# Shaping a minibinder against a MerR family regulator

The target was a bacterial MerR family helix-turn-helix regulatory protein, or possibly one domain of it.

Target sequence: MTPTLTIQQLAEATDLSRTQIDQWISRGHFKPKNPAESGKARAFTVEDAVVLGTLAELVRIGLTPSVASMHVHSVYAFTDDDALLVVSQGPDKMAGGNGALYYDPANPATHGRIVRARDLAGIATDPKVRSMAVVNLSEVVKRVLKAAGAS

The starting design was a helical minibinder of 90 residues: MEEAKKIIKEMMKILKDYKGKYKSDDDKWGAKNAYKLATYMYDNPDNVIPLVQDAESVYEFVEKISDPRVRRRLRRLVRRLRRELMELMQ

The site combined exposed rings (target His73 and Phe78), an acidic pair (Asp80 and Asp81) and a stretch running from Arg113 to Arg118. No binder was made or tested, so all structures and binding effects here are predictions. Each variant introduced three binder substitutions into the current lead, initially the starting design, so no outcome can be assigned to one alone.

## 1. Positions 33, 60 and 83

Changing asparagine 33 to valine, glutamate 60 to phenylalanine and arginine 83 to glutamate was predicted to impair binding severely. Val33, on helix 2, still met target Phe78. Phe60, on helix 3, extended its packing from target Arg113 to Val115 and Ile123, while Glu83 made no lasting contact. However, the binder shifted, separating its Phe61 from target Phe78 and its Lys32 from target Asp81. The new packing apparently could not compensate.

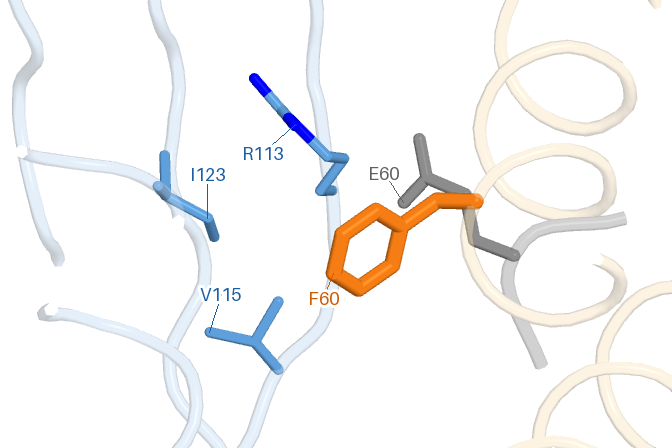
Glutamate 60 to phenylalanine beside target Arg113, Val115 and Ile123, with the old side chain gray, the new one orange and target residues blue. These views use one predicted model apiece and draw its polar contacts as dashes; the text follows the consensus of the predictions, so the two can differ.

## 2. Positions 40, 54 and 56

Computationally, the binder carrying tyrosine 40 to arginine, aspartate 54 to threonine and glutamate 56 to isoleucine bound less well than the current lead. Position 40, on helix 2, left target His73 and Ser74 for a salt bridge with Glu47. On helix 3, Thr54 lost the aspartate's hydrogen bonds to that same pair, while Ile56 reached target Tyr102. The binder moved, breaking its salt bridges to target Asp80 and Asp81.

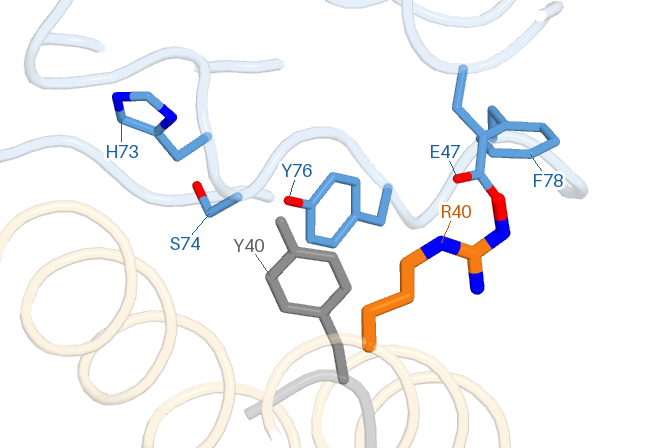
Tyrosine 40 to arginine, with target Glu47, His73, Ser74 and Tyr76.

## 3. Positions 26, 37 and 83

Together, aspartate 26 to leucine, leucine 37 to alanine and arginine 83 to threonine were expected to weaken the complex greatly. No reliable binding arrangement emerged. On binder helix 2, Asp26 had paired with target Arg116 and Arg118, and Leu37 had rested against Phe78. Losing both charge and nonpolar bulk may have been too costly.

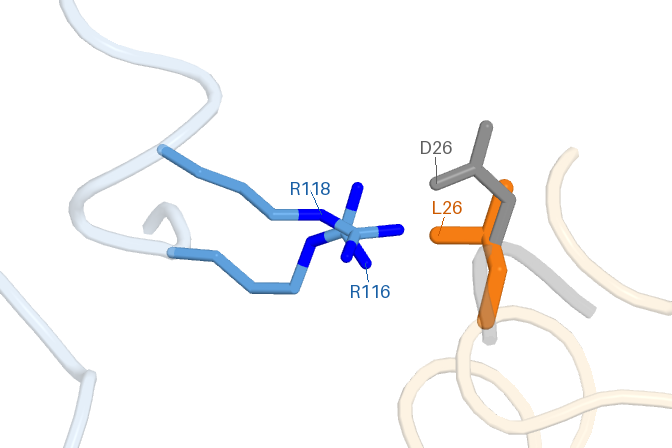
Aspartate 26 to leucine, with target Arg116 and Arg118.

## 4. Positions 32, 36 and 64

Substituting lysine 32 to alanine, lysine 36 to leucine and lysine 64 to arginine made the predicted binding much poorer. The two helix 2 lysines had formed salt bridges at target Asp80 and Asp81. Their neutral replacements held no contact, and the binder shifted. Arg64, on helix 3, behaved like the original lysine, which pointed to the lost charges as the likelier cause.

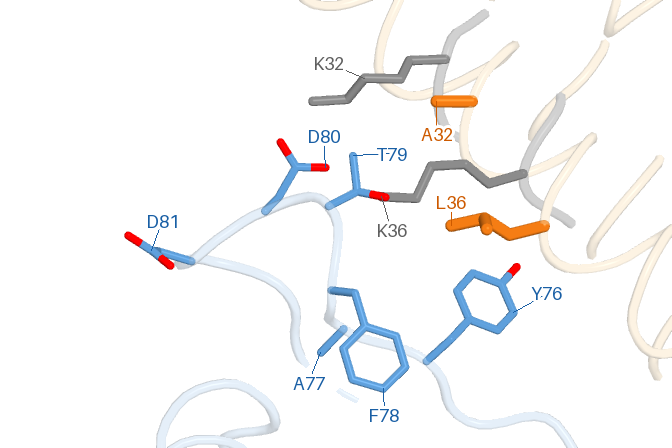
Lysine 36 to leucine and lysine 32 to alanine, near target Phe78, Asp80 and Asp81.

## 5. Positions 37, 50 and 60

In the model, leucine 37 to tyrosine, proline 50 to methionine and glutamate 60 to lysine gave weaker binding. Tyr37 added target Ile114 to its Phe78 contact, but binder Phe61 lost Ile114. Met50, on helix 3, gained target Met70 while losing a backbone hydrogen bond to His73. Lys60 put a positive charge beside target Arg113, a plausible source of repulsion.

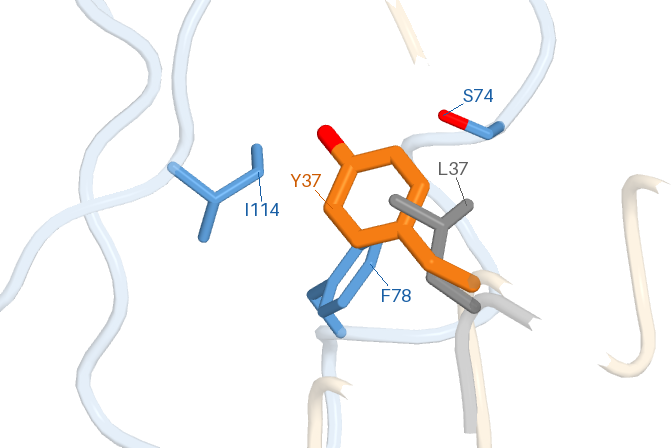
Leucine 37 to tyrosine, with target Ser74, Phe78 and Ile114.

## 6. Positions 26, 50 and 89

Aspartate 26 to glutamine, proline 50 to glutamine and methionine 89 to leucine were expected to destabilize the complex substantially. Uncharged Gln26 could not sustain the salt bridges to target Arg116 and Arg118. Gln50 still lay against target His73 but lost the backbone hydrogen bond, and Leu89, on helix 4, let go of target Tyr102.

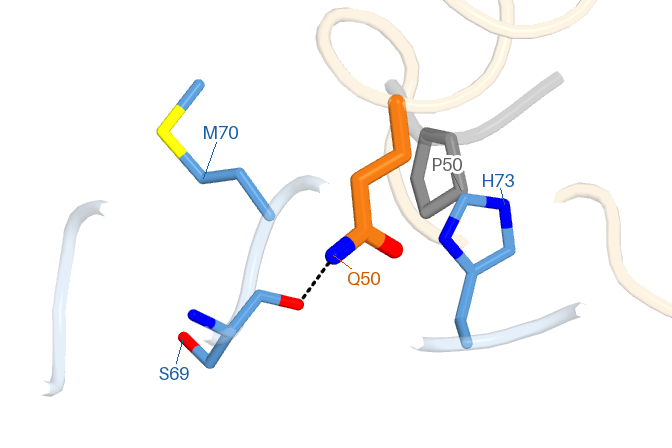
Proline 50 to glutamine, with target Ser69, Met70 and His73.

## 7. Positions 26, 36 and 86

Changing aspartate 26 to glutamate, lysine 36 to arginine and methionine 86 to serine was predicted to reduce binding. Glu26 kept target Arg116 but lost Arg118 and approached the like-charged Asp119. Arg36 held target Asp80 but not Asp81, and Ser86, on helix 4, lost only a marginal contact. The charges were conserved, so side-chain length and shape seemed to matter too.

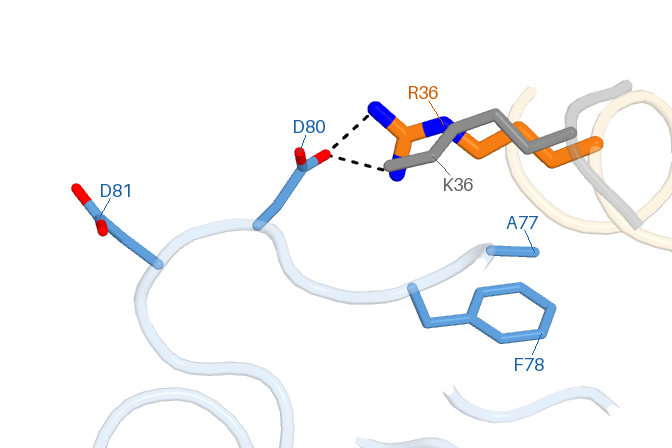
Lysine 36 to arginine, near target Asp80 and Asp81.

## 8. Positions 32, 36 and 37

Computationally, the binder carrying lysine 32 to glutamate, lysine 36 to leucine and leucine 37 to arginine bound far less well. Its placement was too uncertain to read contacts. The substitutions removed both positive partners of the target's acidic pair, added an acid there and put a charge where leucine had met target Phe78, all plausibly unfavorable.

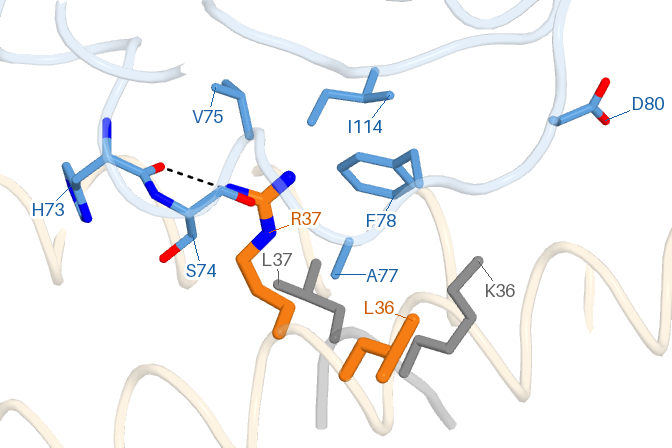
Leucine 37 to arginine and lysine 36 to leucine, near target Phe78, Asp80 and Ile114.

## 9. Positions 36, 61 and 82

Lysine 36 to serine, phenylalanine 61 to tyrosine and arginine 82 to lysine were expected to weaken the complex. Short, neutral Ser36 touched target Ala77 instead of the aspartates. Tyr61, on helix 3, stayed on target Phe78 but traded packing against Ile114 for a hydrogen bond to its backbone. Lys82, on helix 4, made no lasting contact. As the binder shifted, its Trp29 also lost target Ile114.

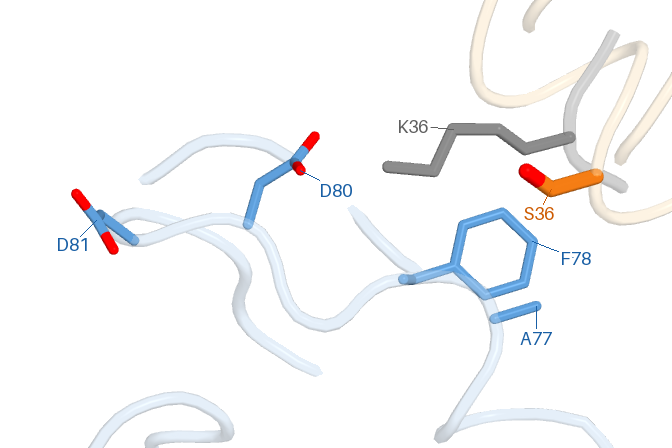
Lysine 36 to serine, with target Ala77, Phe78, Asp80 and Asp81.

## 10. Positions 36, 44 and 82

Substituting lysine 36 to leucine, asparagine 44 to serine and arginine 82 to lysine was predicted to impair binding. Leu36 only grazed target Ala77, and in the displaced binder Lys32 also lost target Asp81. Position 44, in a loop, and position 82 had contributed little contact, so the missing salt bridges were the simplest explanation.

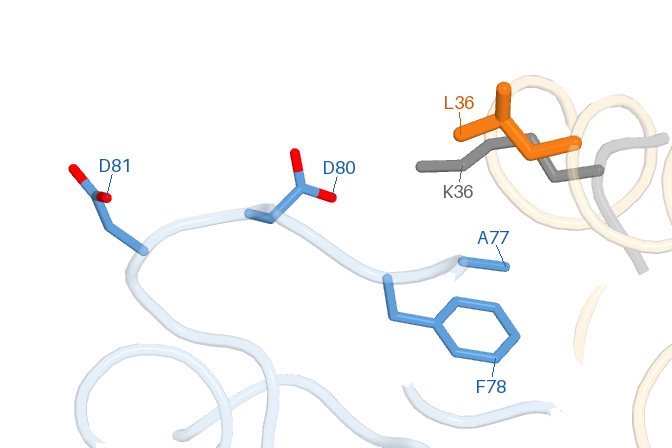
Lysine 36 to leucine, with target Ala77, Phe78, Asp80 and Asp81.

## 11. Positions 25, 37 and 89

In the model, the binder carrying aspartate 25 to leucine, leucine 37 to valine and methionine 89 to alanine bound unfavorably compared with the current lead. Position 25, on helix 2, remained peripheral. Val37 still reached target Phe78, but Ala89 lost target Tyr102. The smaller side chains may have let the binder slip, since it moved and both its Lys32 and Lys36 left target Asp81.

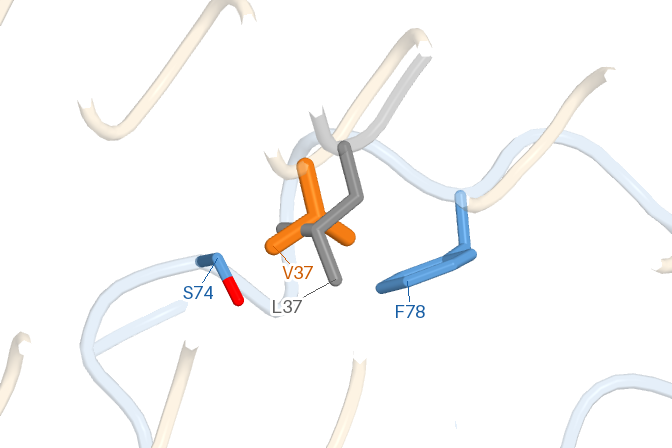
Leucine 37 to valine, with target Ser74 and Phe78.

## 12. Positions 40, 50 and 57

Tyrosine 40 to phenylalanine, proline 50 to histidine and serine 57 to glutamine were expected to strengthen the complex. Phe40 and His50 both stayed against target His73 without their predecessors' hydrogen bonds, suggesting those bonds were dispensable here. On helix 3, Ser57 had only brushed target Gly112. The longer Gln57 packed against target Arg113 and Ile114 and hydrogen-bonded to the Ile114 backbone, plausibly supplying the gain. This variant became the current lead.

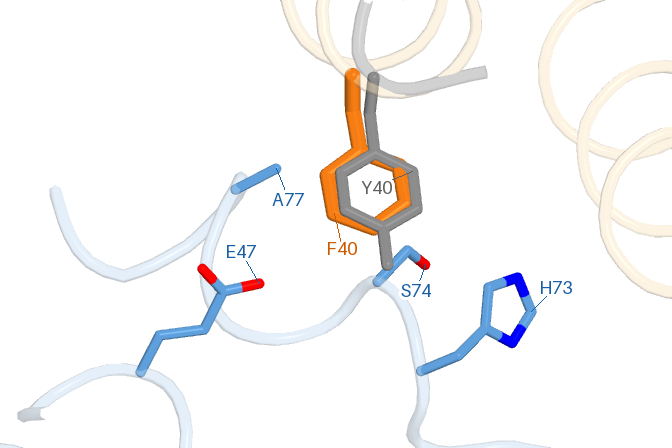
Tyrosine 40 to phenylalanine, with target Glu47, His73, Ser74 and Ala77.

## 13. Positions 50, 56 and 61

Changing histidine 50 to valine, glutamate 56 to valine and phenylalanine 61 to valine was predicted to impair binding severely. Val50 kept target His73, and position 56 moved from target Met94 to Gly96. Val61 lost both target Phe78 and Ile114, apparently too small to span them as the ring had. Salt bridges to the target's acidic pair also broke.

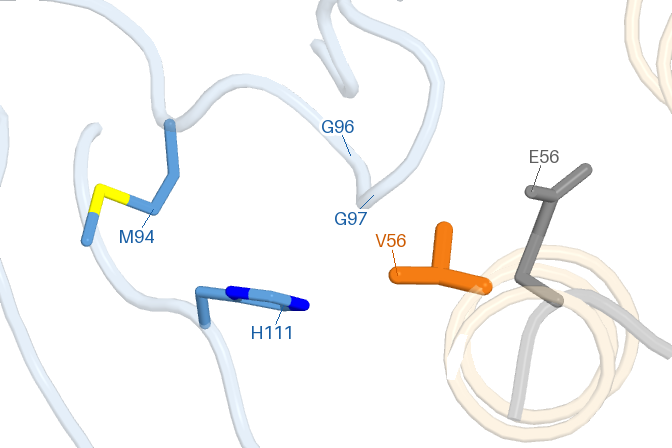
Glutamate 56 to valine, with target Met94, Gly96, Gly97 and His111.

## 14. Positions 29, 49 and 89

Computationally, the binder carrying tryptophan 29 to methionine, isoleucine 49 to valine and methionine 89 to asparagine bound far less well. The broad ring of Trp29, on helix 2, had covered target Asp81, Ala83, Ile114, Val115 and Arg116, whereas slender Met29 reached only Arg116. Positions 49 and 89 had little contact in the current lead, making the tryptophan the likeliest loss.

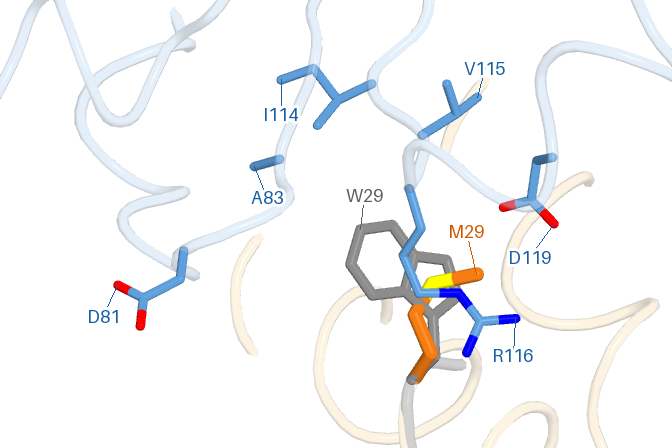
Tryptophan 29 to methionine, with target Asp81, Ala83, Ile114, Val115 and Arg116.

## 15. Positions 29, 44 and 57

Tryptophan 29 to isoleucine, asparagine 44 to serine and glutamine 57 to asparagine were expected to weaken the complex greatly. No dependable model of the complex resulted. Binder Trp29 and Gln57 had both contacted target Ile114, and their smaller replacements may have been unable to reach it.

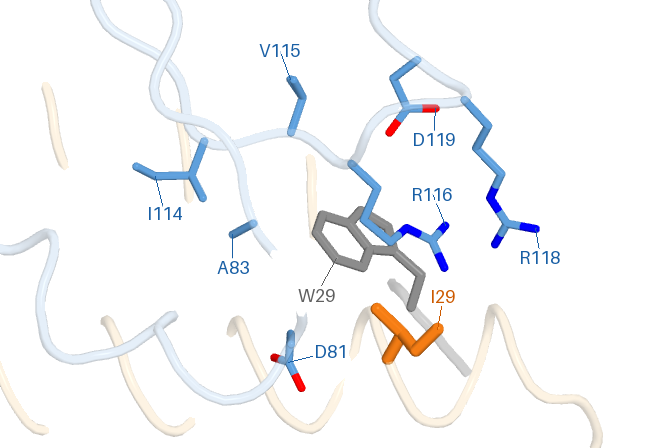
Tryptophan 29 to isoleucine, near target Asp81, Ile114, Val115 and Arg116.

## 16. Positions 33, 54 and 60

Substituting asparagine 33 to glutamine, aspartate 54 to glutamine and glutamate 60 to glutamine made the predicted binding much poorer. Gln33 kept target Phe78 and Gln60 settled against target Arg113, but Gln54 lost the aspartate's hydrogen bond to target His73. Binder Gln57 also lost its bond to the target backbone. These polar contacts seemed to count for more than the added packing.

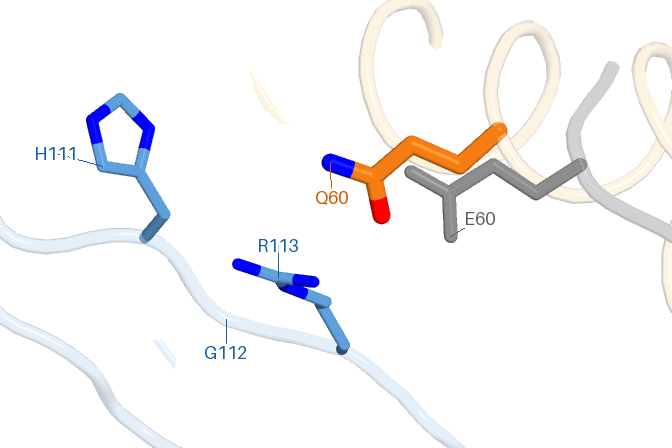
Glutamate 60 to glutamine, with target His111, Gly112 and Arg113.

## 17. Positions 53, 79 and 82

In the model, the binder carrying glutamine 53 to lysine, arginine 79 to valine and arginine 82 to tyrosine bound favorably compared with the current lead. Lys53, on helix 3, turned glancing contacts into packing on target His71 and a hydrogen bond to the Thr110 backbone. On helix 4, neither arginine had held a contact. With the binder repositioned, Val79 met target Gly99, Ala100 and Leu101, while Tyr82 lay against target Lys93, Met94 and Leu101 and hydrogen-bonded to the Lys93 backbone. Uncharged side chains apparently suited these largely nonpolar strands. The substitutions were kept.

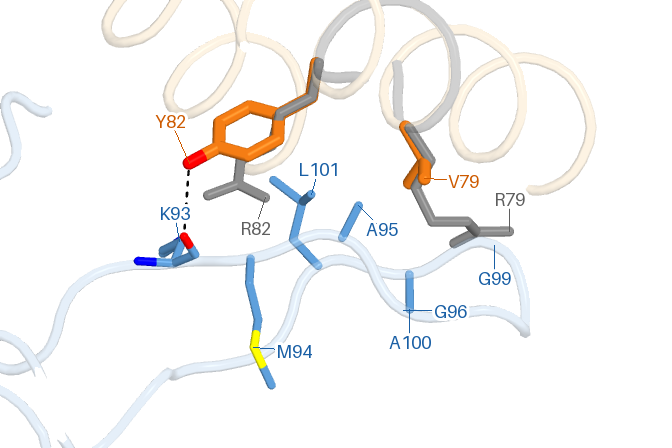
Arginine 82 to tyrosine and arginine 79 to valine beside target Lys93, Met94, Ala100 and Leu101, with the old binder overlaid on the new pose.

## The final design

Variant 17, which also carried the substitutions of variant 12, was the best overall. It had a confidently modelled interface and was predicted to bind far better than the starting design.

Final sequence: MEEAKKIIKEMMKILKDYKGKYKSDDDKWGAKNAYKLATFMYDNPDNVIHLVKDAEQVYEFVEKISDPRVRRRLRRLVVRLYRELMELMQ

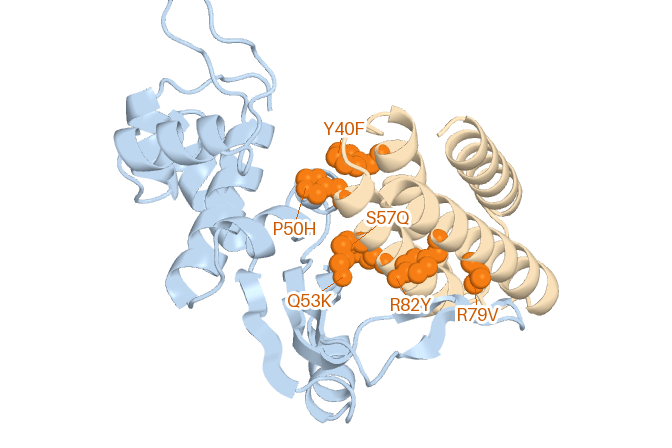
The final complex, with the target pale blue, the binder pale orange and side chains that differ from the start as orange spheres.

## What this target wants from a binder

The predictions favored a nonpolar center, with binder Trp29 and Phe61 against target Ile114, and binder Leu37 and Phe61 against target Phe78. Around it they favored matched charges: binder Asp26 for target Arg116 and Arg118, and binder Lys32 and Lys36 for the target's acidic pair.

Near target His73, they favored binder Phe40, His50 and a hydrogen-bonding Asp54. The predicted gains came with side chains that reached the target's strands and bonded to their backbone (binder Gln57, Lys53 and Tyr82), alongside nonpolar Val79.

Although no substitution was tried alone, the predictions argued against shrinking the central side chains, neutralizing or even reshaping those paired charges, and adding peripheral contacts at the expense of the central ones.